# Side-chain swaps in a minibinder against an Ignicoccus SHSP domain protein

Target, an SHSP domain-containing protein from Ignicoccus: MVRVSPNGKAEPLHTVFDLPDRVEILIDLPLADEKSLTVSLYQKTLKVRAKLREKILIGGYEVEEYVKIMKIPEDVDEEYELEIVNREGPIVVIVFPKAARP

Starting binder, 93 residues: MSEEEKEELKEKILDAYSKLILKLAAFIRELKSKGDFKGVSIDELYDLIDQMISLRGDLFKGKITIEEFLVMSAEGRNISYIMEKILKEELEQ

Predicted starting complex, target first:
Amino acid sequence: MVRVSPNGKAEPLHTVFDLPDRVEILIDLPLADEKSLTVSLYQKTLKVRAKLREKILIGGYEVEEYVKIMKIPEDVDEEYELEIVNREGPIVVIVFPKAARP
Amino acid sequence: MSEEEKEELKEKILDAYSKLILKLAAFIRELKSKGDFKGVSIDELYDLIDQMISLRGDLFKGKITIEEFLVMSAEGRNISYIMEKILKEELEQ
């Protein structure tokens, strides 16, 4: 469910894919400009931003930017990898390796 | 149907379709991770997700009507097989 606000921002849909060796976070960013994508991580808080290639109406509001803020699991390595599955979508995959186990 | 009702329906359709796209994306990554494709072509799955994303974009931008979207989305024969598998995994959780 996409959440929107009157300030032109929308929270994109996401899903968390928990695997034995990693956690993958998939974020759906319809019509976003891939080149505007920013990903930052601070104190286990992930922030993803992307501007839309063109303004669209969601829930009656003009949306110009996606913003996603979420906590990541404590047991993952913060050294993540970023993948773009589909440039036209795009769908962004953020890959967190799980911490090494003895 | 009023314009407000049409817009509300469009939002519900886009929300459901976007959830399917994410489930398909996750399914593709699961197949690649396990290496067991169970007779499903990865290339066909990538083509399907590309088609779904393109069609969704057309609906978002108003290039097609809700009726056109529904007809075009139903024409994908592989969609029902993949949807059935995804739904099985949902019911087993």
């Amino acid at each position: 469910m996409v959440r929107v606000s009157p300030n032109g921002k929308a929270e994109p849909l996401h899903t968390v894919f928990d695997l034995p060796d990693r956690v993958e976070i998939l974020i759906d960013l319809p019509l976003a400009d891939e080149k505007s994508l920013t990903v930052s991580l601070y104190q286990k808080t992930l922030k993803v931003r992307a501007k839309l290639r063109e303004k669209i109406l969601i829930g009656g509001y003009e949306v110009e930017e996606y913003v996603k803020i979420m906590k990541i699991p404590e047991d993952v390595d913060e050294e993540y990898e970023l993948e773009i599955v589909n440039r036209e979508g795009p769908i962004v995959v953020i890959v967190f390796p799980k911490a090494a186990r003895p | 149907m009023s314009e407000e009702e049409k817009e509300e329906l469009k939002e519900k359709i886009l929300d459901a379709y976007s959830k399917l796209i994410l489930k398909l994306a996750a399914f593709i990554r699961e197949l690649k991770s396990k290496g067991d494709f169970k007779g499903v072509s990865i290339d066909e799955l990538y083509d399907l997700i590309d088609q779904m994303i393109s069609l969704r974009g057309d609906l978002f931008k108003g290039k097609i009507t809700i009726e056109e979207f529904l007809v075009m989305s139903a024409e994908g024969r592989n969609i029902s097989y993949i949807m059935e598998k995804i739904l099985k995994e949902e019911l087993e959780q």

The site spanned several target strands and their neighboring loops. Binder helix 1 lay across a hydrophobic surface formed by target Leu13, Phe17, Leu26 and Val93, bordered by the acidic Glu24, Asp28 and Glu83. Helix 2 met the target's Asn86–Ile91 segment and a patch around Pro30, Leu31 and Ile56.

No binder here was made or tested; all structures and binding effects were computed. Each design was compared with the current lead, initially the starting binder, and swaps came in pairs, so each outcome belonged to the pair.

## The center of the site

Design 1 combined S18D in helix 1 with I49W in helix 2. Binder Ser18 had only grazed target Leu13 and Asp28, and Ile49 had grazed target Ile91. The pair was predicted to be strongly affinity-reducing. No reliable bound arrangement emerged. A carboxylate beside target Asp28 may have been repelled, or the tryptophan may have lacked room.

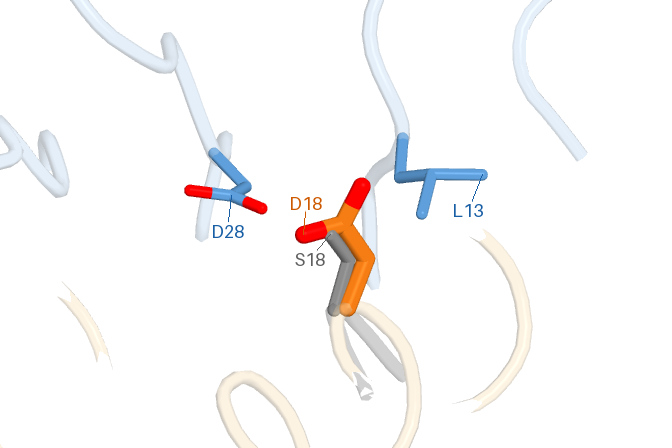
S18D laid onto the earlier pose near target Leu13 and Asp28, with the old side chain gray, the new one orange and target residues blue. Only one of the repeated predictions is pictured each time, with dashes for its possible hydrogen bonds; the description keeps to bonds found in a majority of the models.

Design 2 paired S18R with G57W. Binder Ser18 had sat at the edge of target Leu13 and Asp28, and Gly57 had just reached target Leu31. Computed against the current lead, the outcome was strongly negative for binding. The binder could not be placed with confidence. Although arginine could complement target Asp28, either enlarged side chain may have kept the surfaces apart.

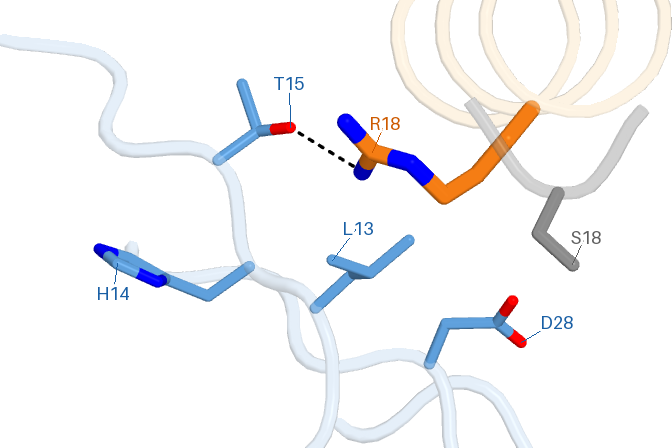
S18R with target Leu13, His14, Thr15 and Asp28.

Design 3 carried L22Q and I53V. Binder Leu22 had rested against target Leu13, His14, Leu26 and Asp28, and Ile53 against target Asn86, Glu88, Gly89 and Ile91. Relative to the current lead, the predicted interaction was much weaker. Gln22 hydrogen-bonded to target Thr15 and retained Leu26, while Val53 kept only target Asn86 and Gly89. Contacts along helix 1 also shifted, with target Phe17 passing from binder Arg29 and Glu30 to Ala26. Poorer hydrophobic packing probably outweighed the new hydrogen bond.

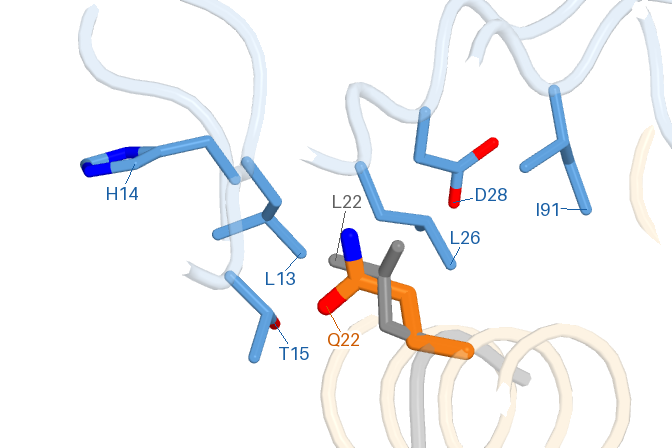
L22Q with target Leu13, His14, Thr15, Leu26 and Asp28.

## The Pro30 patch and the acidic edge

Design 4 introduced R56V and F60Y in helix 2. Binder Arg56 had formed a salt bridge with target Asp28 and leaned on Pro30, while Phe60 had covered target Pro30, Leu31 and Ile56. The prediction classed the swaps as strongly affinity-reducing. The complex had no dependable geometry, plausibly because valine could not pair with the acid or the tyrosine hydroxyl faced a nonpolar patch.

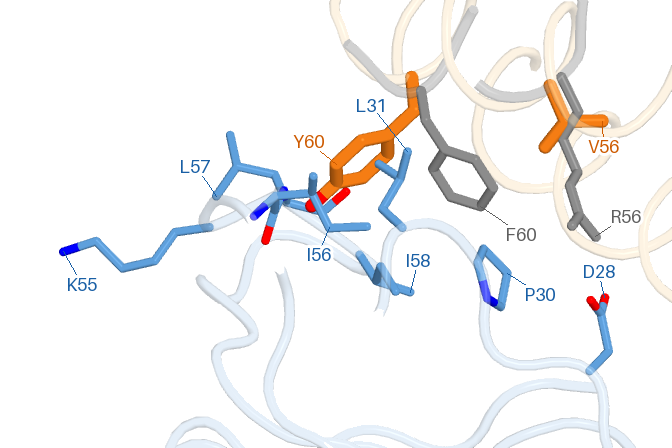
F60Y and R56V laid onto the earlier pose, with target Asp28, Pro30, Leu31 and Ile56.

Design 5 combined R29F with I49V. Binder Arg29 had formed salt bridges with target Glu24 and Glu83 while lying against Phe17 and Val93; Ile49 had brushed target Ile91. The computed outcome against the current lead was negative for binding. Phe29 contacted target Glu24, Glu83, Val93 and Val95, and Val49 remained marginal. Binder Lys32 took up a salt bridge with target Glu83, but apparently could not replace the arginine's charge pairing.

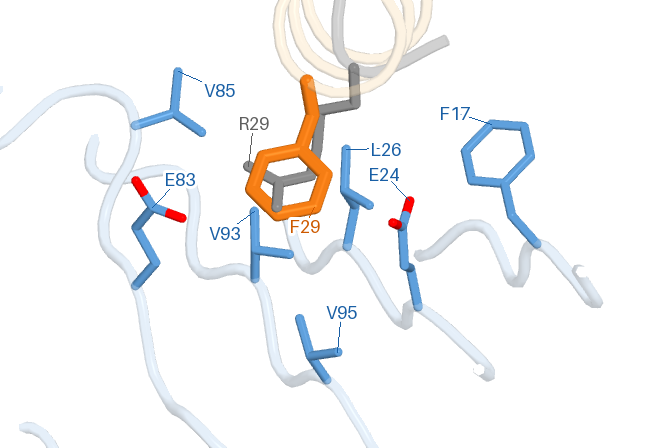
R29F with target Phe17, Glu24, Glu83, Val93 and Val95.

Design 6 paired K19W with F60M. Binder Lys19 had made faint contact with target Met1 and Leu13, and Phe60 had lain over target Pro30, Leu31 and Ile56. Relative to the current lead, the modelled interaction was stronger, and both swaps were carried forward. Trp19 settled against target Leu13, Met60 retained target Pro30 and Leu31, and binder Asp15 gained contact with target Met1. The indole may have buried more nonpolar surface, or flexible methionine may have fitted its patch more comfortably.

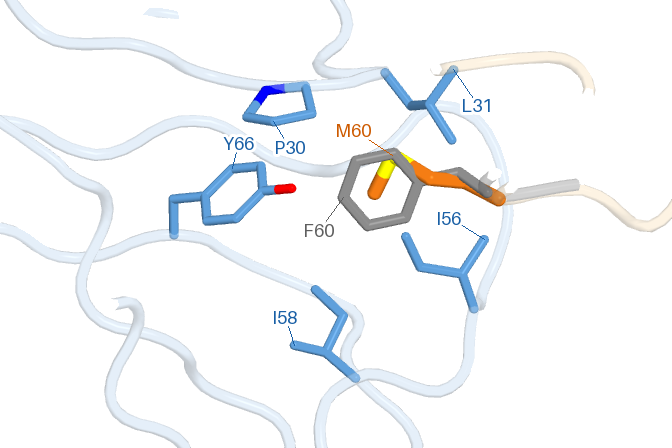
F60M with target Pro30, Leu31, Ile56, Ile58 and Tyr66.

Design 7 carried I21M and R29H. Binder Ile21 had skimmed target Ile91; Arg29 had paired with target Glu24 and Glu83 and touched Phe17, Leu26 and Val93. The swaps were predicted to be affinity-reducing. Met21 engaged target Ile91 as binder Ile53 lost it, and His29 hydrogen-bonded to target Glu83 and touched Val93. New contacts elsewhere included a salt bridge from binder Lys32 to target Glu83. Histidine, shorter and mostly neutral, probably served the acidic edge less well than arginine.

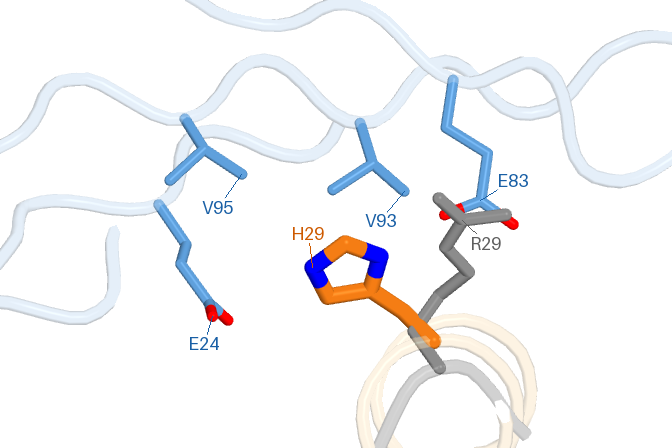
R29H, with the old binder laid onto the new pose, near target Glu24, Glu83, Val93 and Val95.

## The helix 2 face and its neighbors

Design 8 introduced S18L and K61H. Binder Ser18 had lightly touched target Leu13 and Asp28, and Lys61 had lain along target Leu31 and Glu54. Compared with the current lead, the computed result was strongly negative for binding. No trustworthy pose was found. Crowding at position 18 would fit the earlier results there, although the loss of lysine's reach and charge could also have contributed.

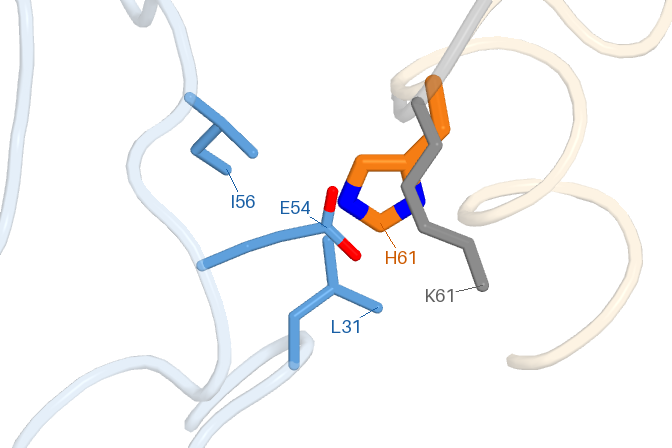
K61H laid onto the earlier pose, with target Leu31, Glu54 and Ile56.

Design 9 combined Y46L with K61R. Binder Tyr46 had scarcely reached target Val85, while Lys61 had contacted target Leu31 and Glu54. The predicted interaction was neither appreciably stronger nor weaker than that of the current lead, which was retained. Leu46 made no persistent contact, and Arg61 kept the lysine's partners. This suggested that position 46 was peripheral and that either long, basic side chain suited position 61.

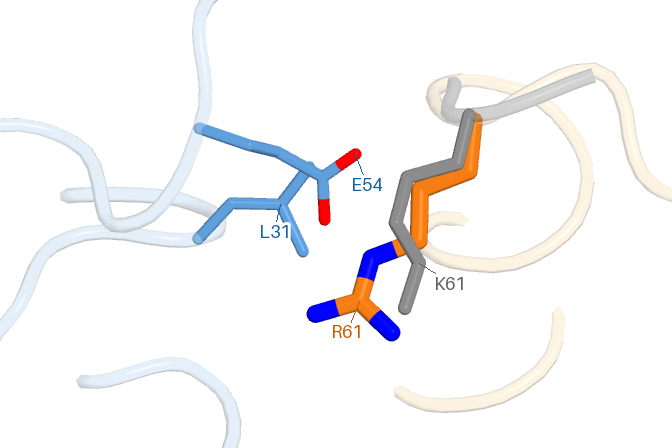
K61R with target Leu31 and Glu54.

Design 10 paired A25K with R56H. Binder Ala25 had sat against target Ile91, and Arg56 had joined target Asp28 in a salt bridge while touching Pro30. The pair was modelled as strongly affinity-reducing. The binder's placement became uncertain. Lysine may have forced a long, charged chain into a tight hydrophobic spot, and histidine was unlikely to preserve the salt bridge.

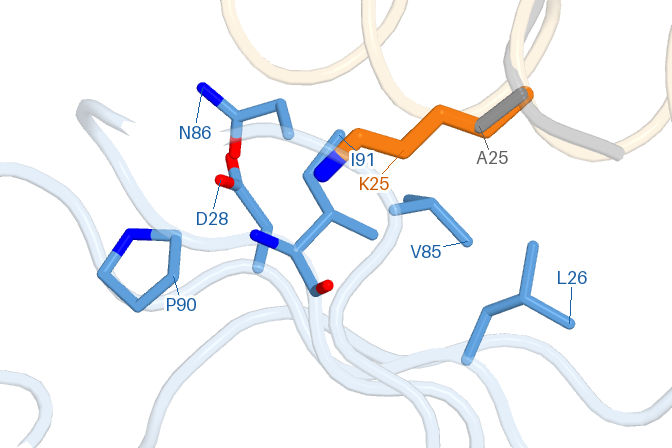
A25K laid onto the earlier pose, with target Leu26, Asp28, Val85 and Ile91.

Design 11 carried E30N and M60R. Binder Glu30 had touched target Phe17, and Met60 had covered target Pro30 and Leu31. Computed against the current lead, the outcome was negative for binding. Asn30 kept its partner, but Arg60 moved to target Ile56. Binder Glu11 gained target Ile58, whereas Ala25 lost target Ile91 and Lys61 lost target Glu54. A charged group probably suited the nonpolar patch less well than methionine.

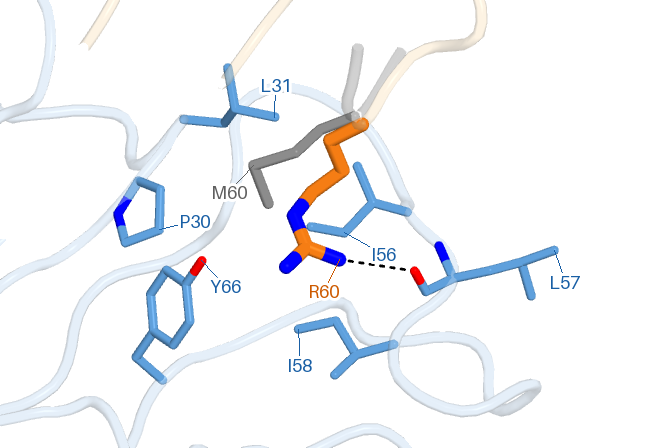
M60R with target Pro30, Leu31, Ile56 and Ile58.

Design 12 introduced D15S and M60Q. Binder Asp15 had rested on target Met1, and Met60 on target Pro30 and Leu31. Relative to the current lead, the interaction was expected to be weaker. Ser15 only brushed target Met1 and Leu13, and Gln60 held target Leu31 without Pro30. Reduced packing by the shorter serine or the more polar glutamine could explain the loss.

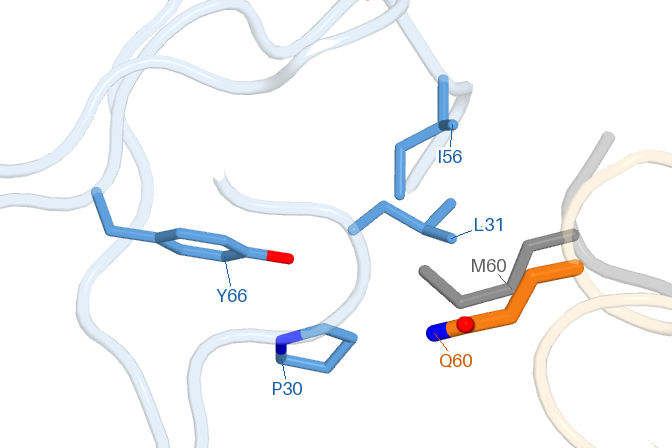
M60Q with target Pro30, Leu31, Ile56 and Tyr66.

## Helix 1 along the target strands

Design 13 combined W19I with L22Y. Binder Trp19 had covered target Leu13, and Leu22 had nestled among target Leu13, His14, Thr15 and Leu26. The swaps were predicted to be strongly affinity-reducing. Ile19 had no lasting contact. Tyr22 hydrogen-bonded to the backbone of target Leu13 and His14 and pressed against Leu13 and Asp28, but left Thr15 and Leu26. New salt bridges elsewhere apparently did not offset the disturbed hydrophobic fit.

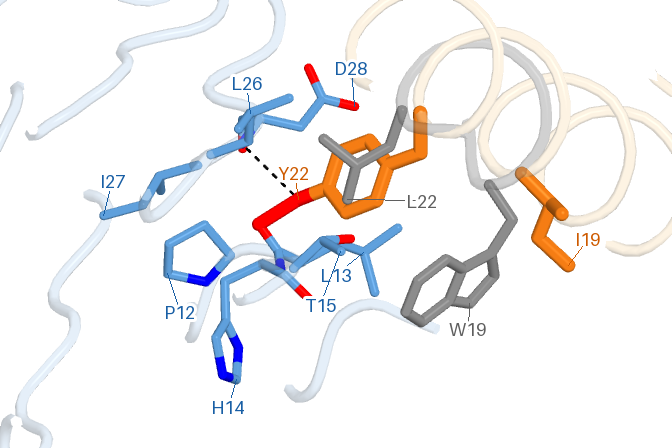
L22Y and W19I with target Leu13, His14, Thr15, Leu26 and Asp28.

Design 14 paired A25K with M60Q. Binder Ala25 had abutted target Ile91, and Met60 had spanned target Pro30 and Leu31. The computed comparison with the current lead was strongly negative for binding. No well-defined complex resulted. Because M60Q had accompanied a milder loss in design 12, lysine at position 25 was the likelier source of the disruption.

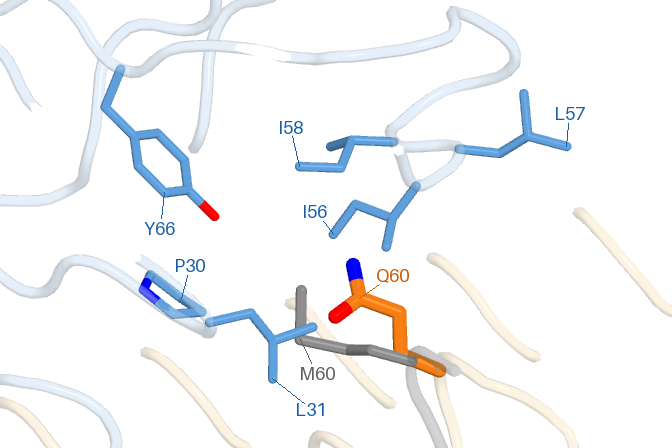
M60Q laid onto the earlier pose, with target Pro30, Leu31 and Ile56.

Design 15 carried E11D and A26K. In the current lead, binder Glu11 had only grazed target Gly59, and binder Ala26 had just reached target Leu26. Relative to that lead, the predicted interaction was stronger, and both swaps were carried forward. Asp11 hydrogen-bonded to the backbone of target Gly59. Lys26 lay against target Thr15 and Phe17 and hydrogen-bonded to the Val16 backbone. Lysine's hydrocarbon stem and terminal amine plausibly suited this strand, while the shorter acid may have been better placed for the loop.

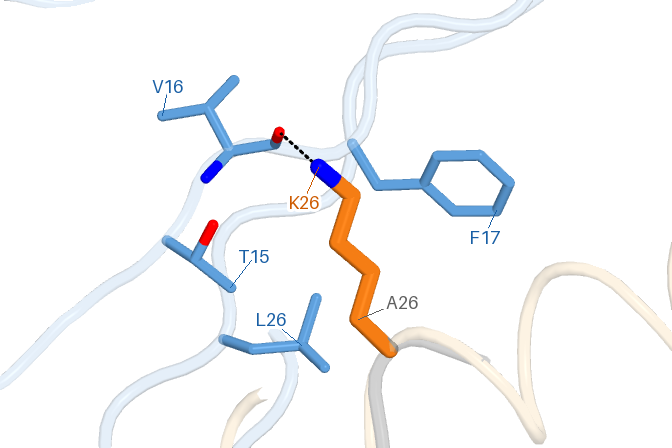
A26K with target Thr15, Val16, Phe17 and Leu26.

Design 16 introduced S18Y and A25M. Binder Ser18 had skirted target Leu13 and Asp28, and Ala25 had touched target Ile91. The prediction marked the pair as strongly affinity-reducing. Tyr18 reached target Val2, Leu13 and Pro30, and Met25 reached target Leu26, Val85 and Ile91. However, binder Leu22 lost target Thr15, and Lys26 lost its hydrogen bond to target Val16. The added bulk may have made contacts at the cost of unseating helix 1.

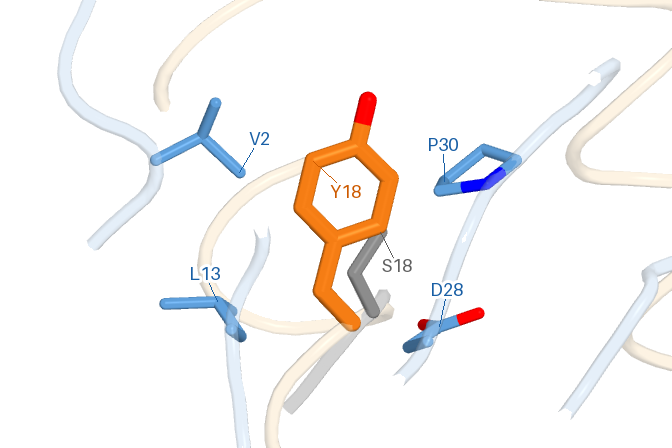
S18Y with target Val2, Leu13, Asp28 and Pro30.

Design 17 combined D15N with R29A. Binder Asp15 had contacted target Met1; Arg29 had bridged target Glu24 and Glu83 and rested on Phe17 and Val93. Computed against the current lead, the outcome was negative for binding. Asn15 kept target Met1 and added a hydrogen bond to its backbone, but Ala29 hardly reached target Glu24, and binder Lys26 lost its bond to target Val16. Removal of the arginine's salt bridges and packing was the likeliest cause.

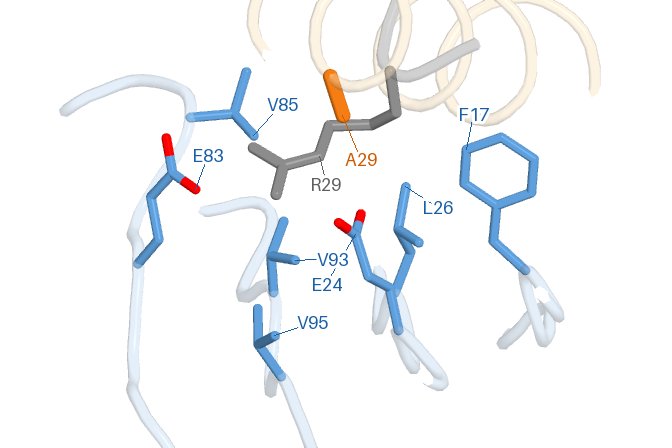
R29A with target Phe17, Glu24, Glu83 and Val93.

## The whole interface

The best binder overall was design 15, which carried E11D, K19W, A26K and F60M. Its interface was modelled with confidence, and it was predicted to bind better than the starting binder.

Final sequence: MSEEEKEELKDKILDAYSWLILKLAKFIRELKSKGDFKGVSIDELYDLIDQMISLRGDLMKGKITIEEFLVMSAEGRNISYIMEKILKEELEQ

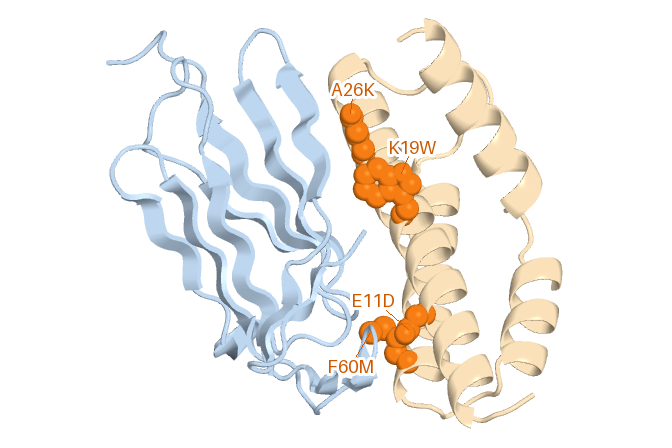
The final complex, with the target pale blue, the binder pale orange and the side chains changed from the start as orange spheres.

On helix 1, the predictions favored leucine at position 22 against target Leu13 and Leu26, and arginine at 29 to pair with target Glu24 and Glu83. They also favored tryptophan at 19 over target Leu13, lysine at 26 along target Thr15–Phe17, and aspartate at 11 beside the target Gly59 backbone. On helix 2, the preferred interface used Asp50 to hydrogen-bond with target Asn86, Ile53 to pack beside it, and Arg56 to pair with target Asp28. Position 60 suited a flexible, nonpolar methionine over target Pro30 and Leu31, and position 61 accepted lysine or arginine.

Since no swap was made alone, these preferences remained inferences. The predictions favored keeping binder positions 18 and 25 small, avoiding glutamine or tyrosine at 22 and polar or charged groups at 60, and preserving the arginines at 29 and 56. Above all, they favored new contacts that left the central hydrophobic packing and its flanking salt bridges intact.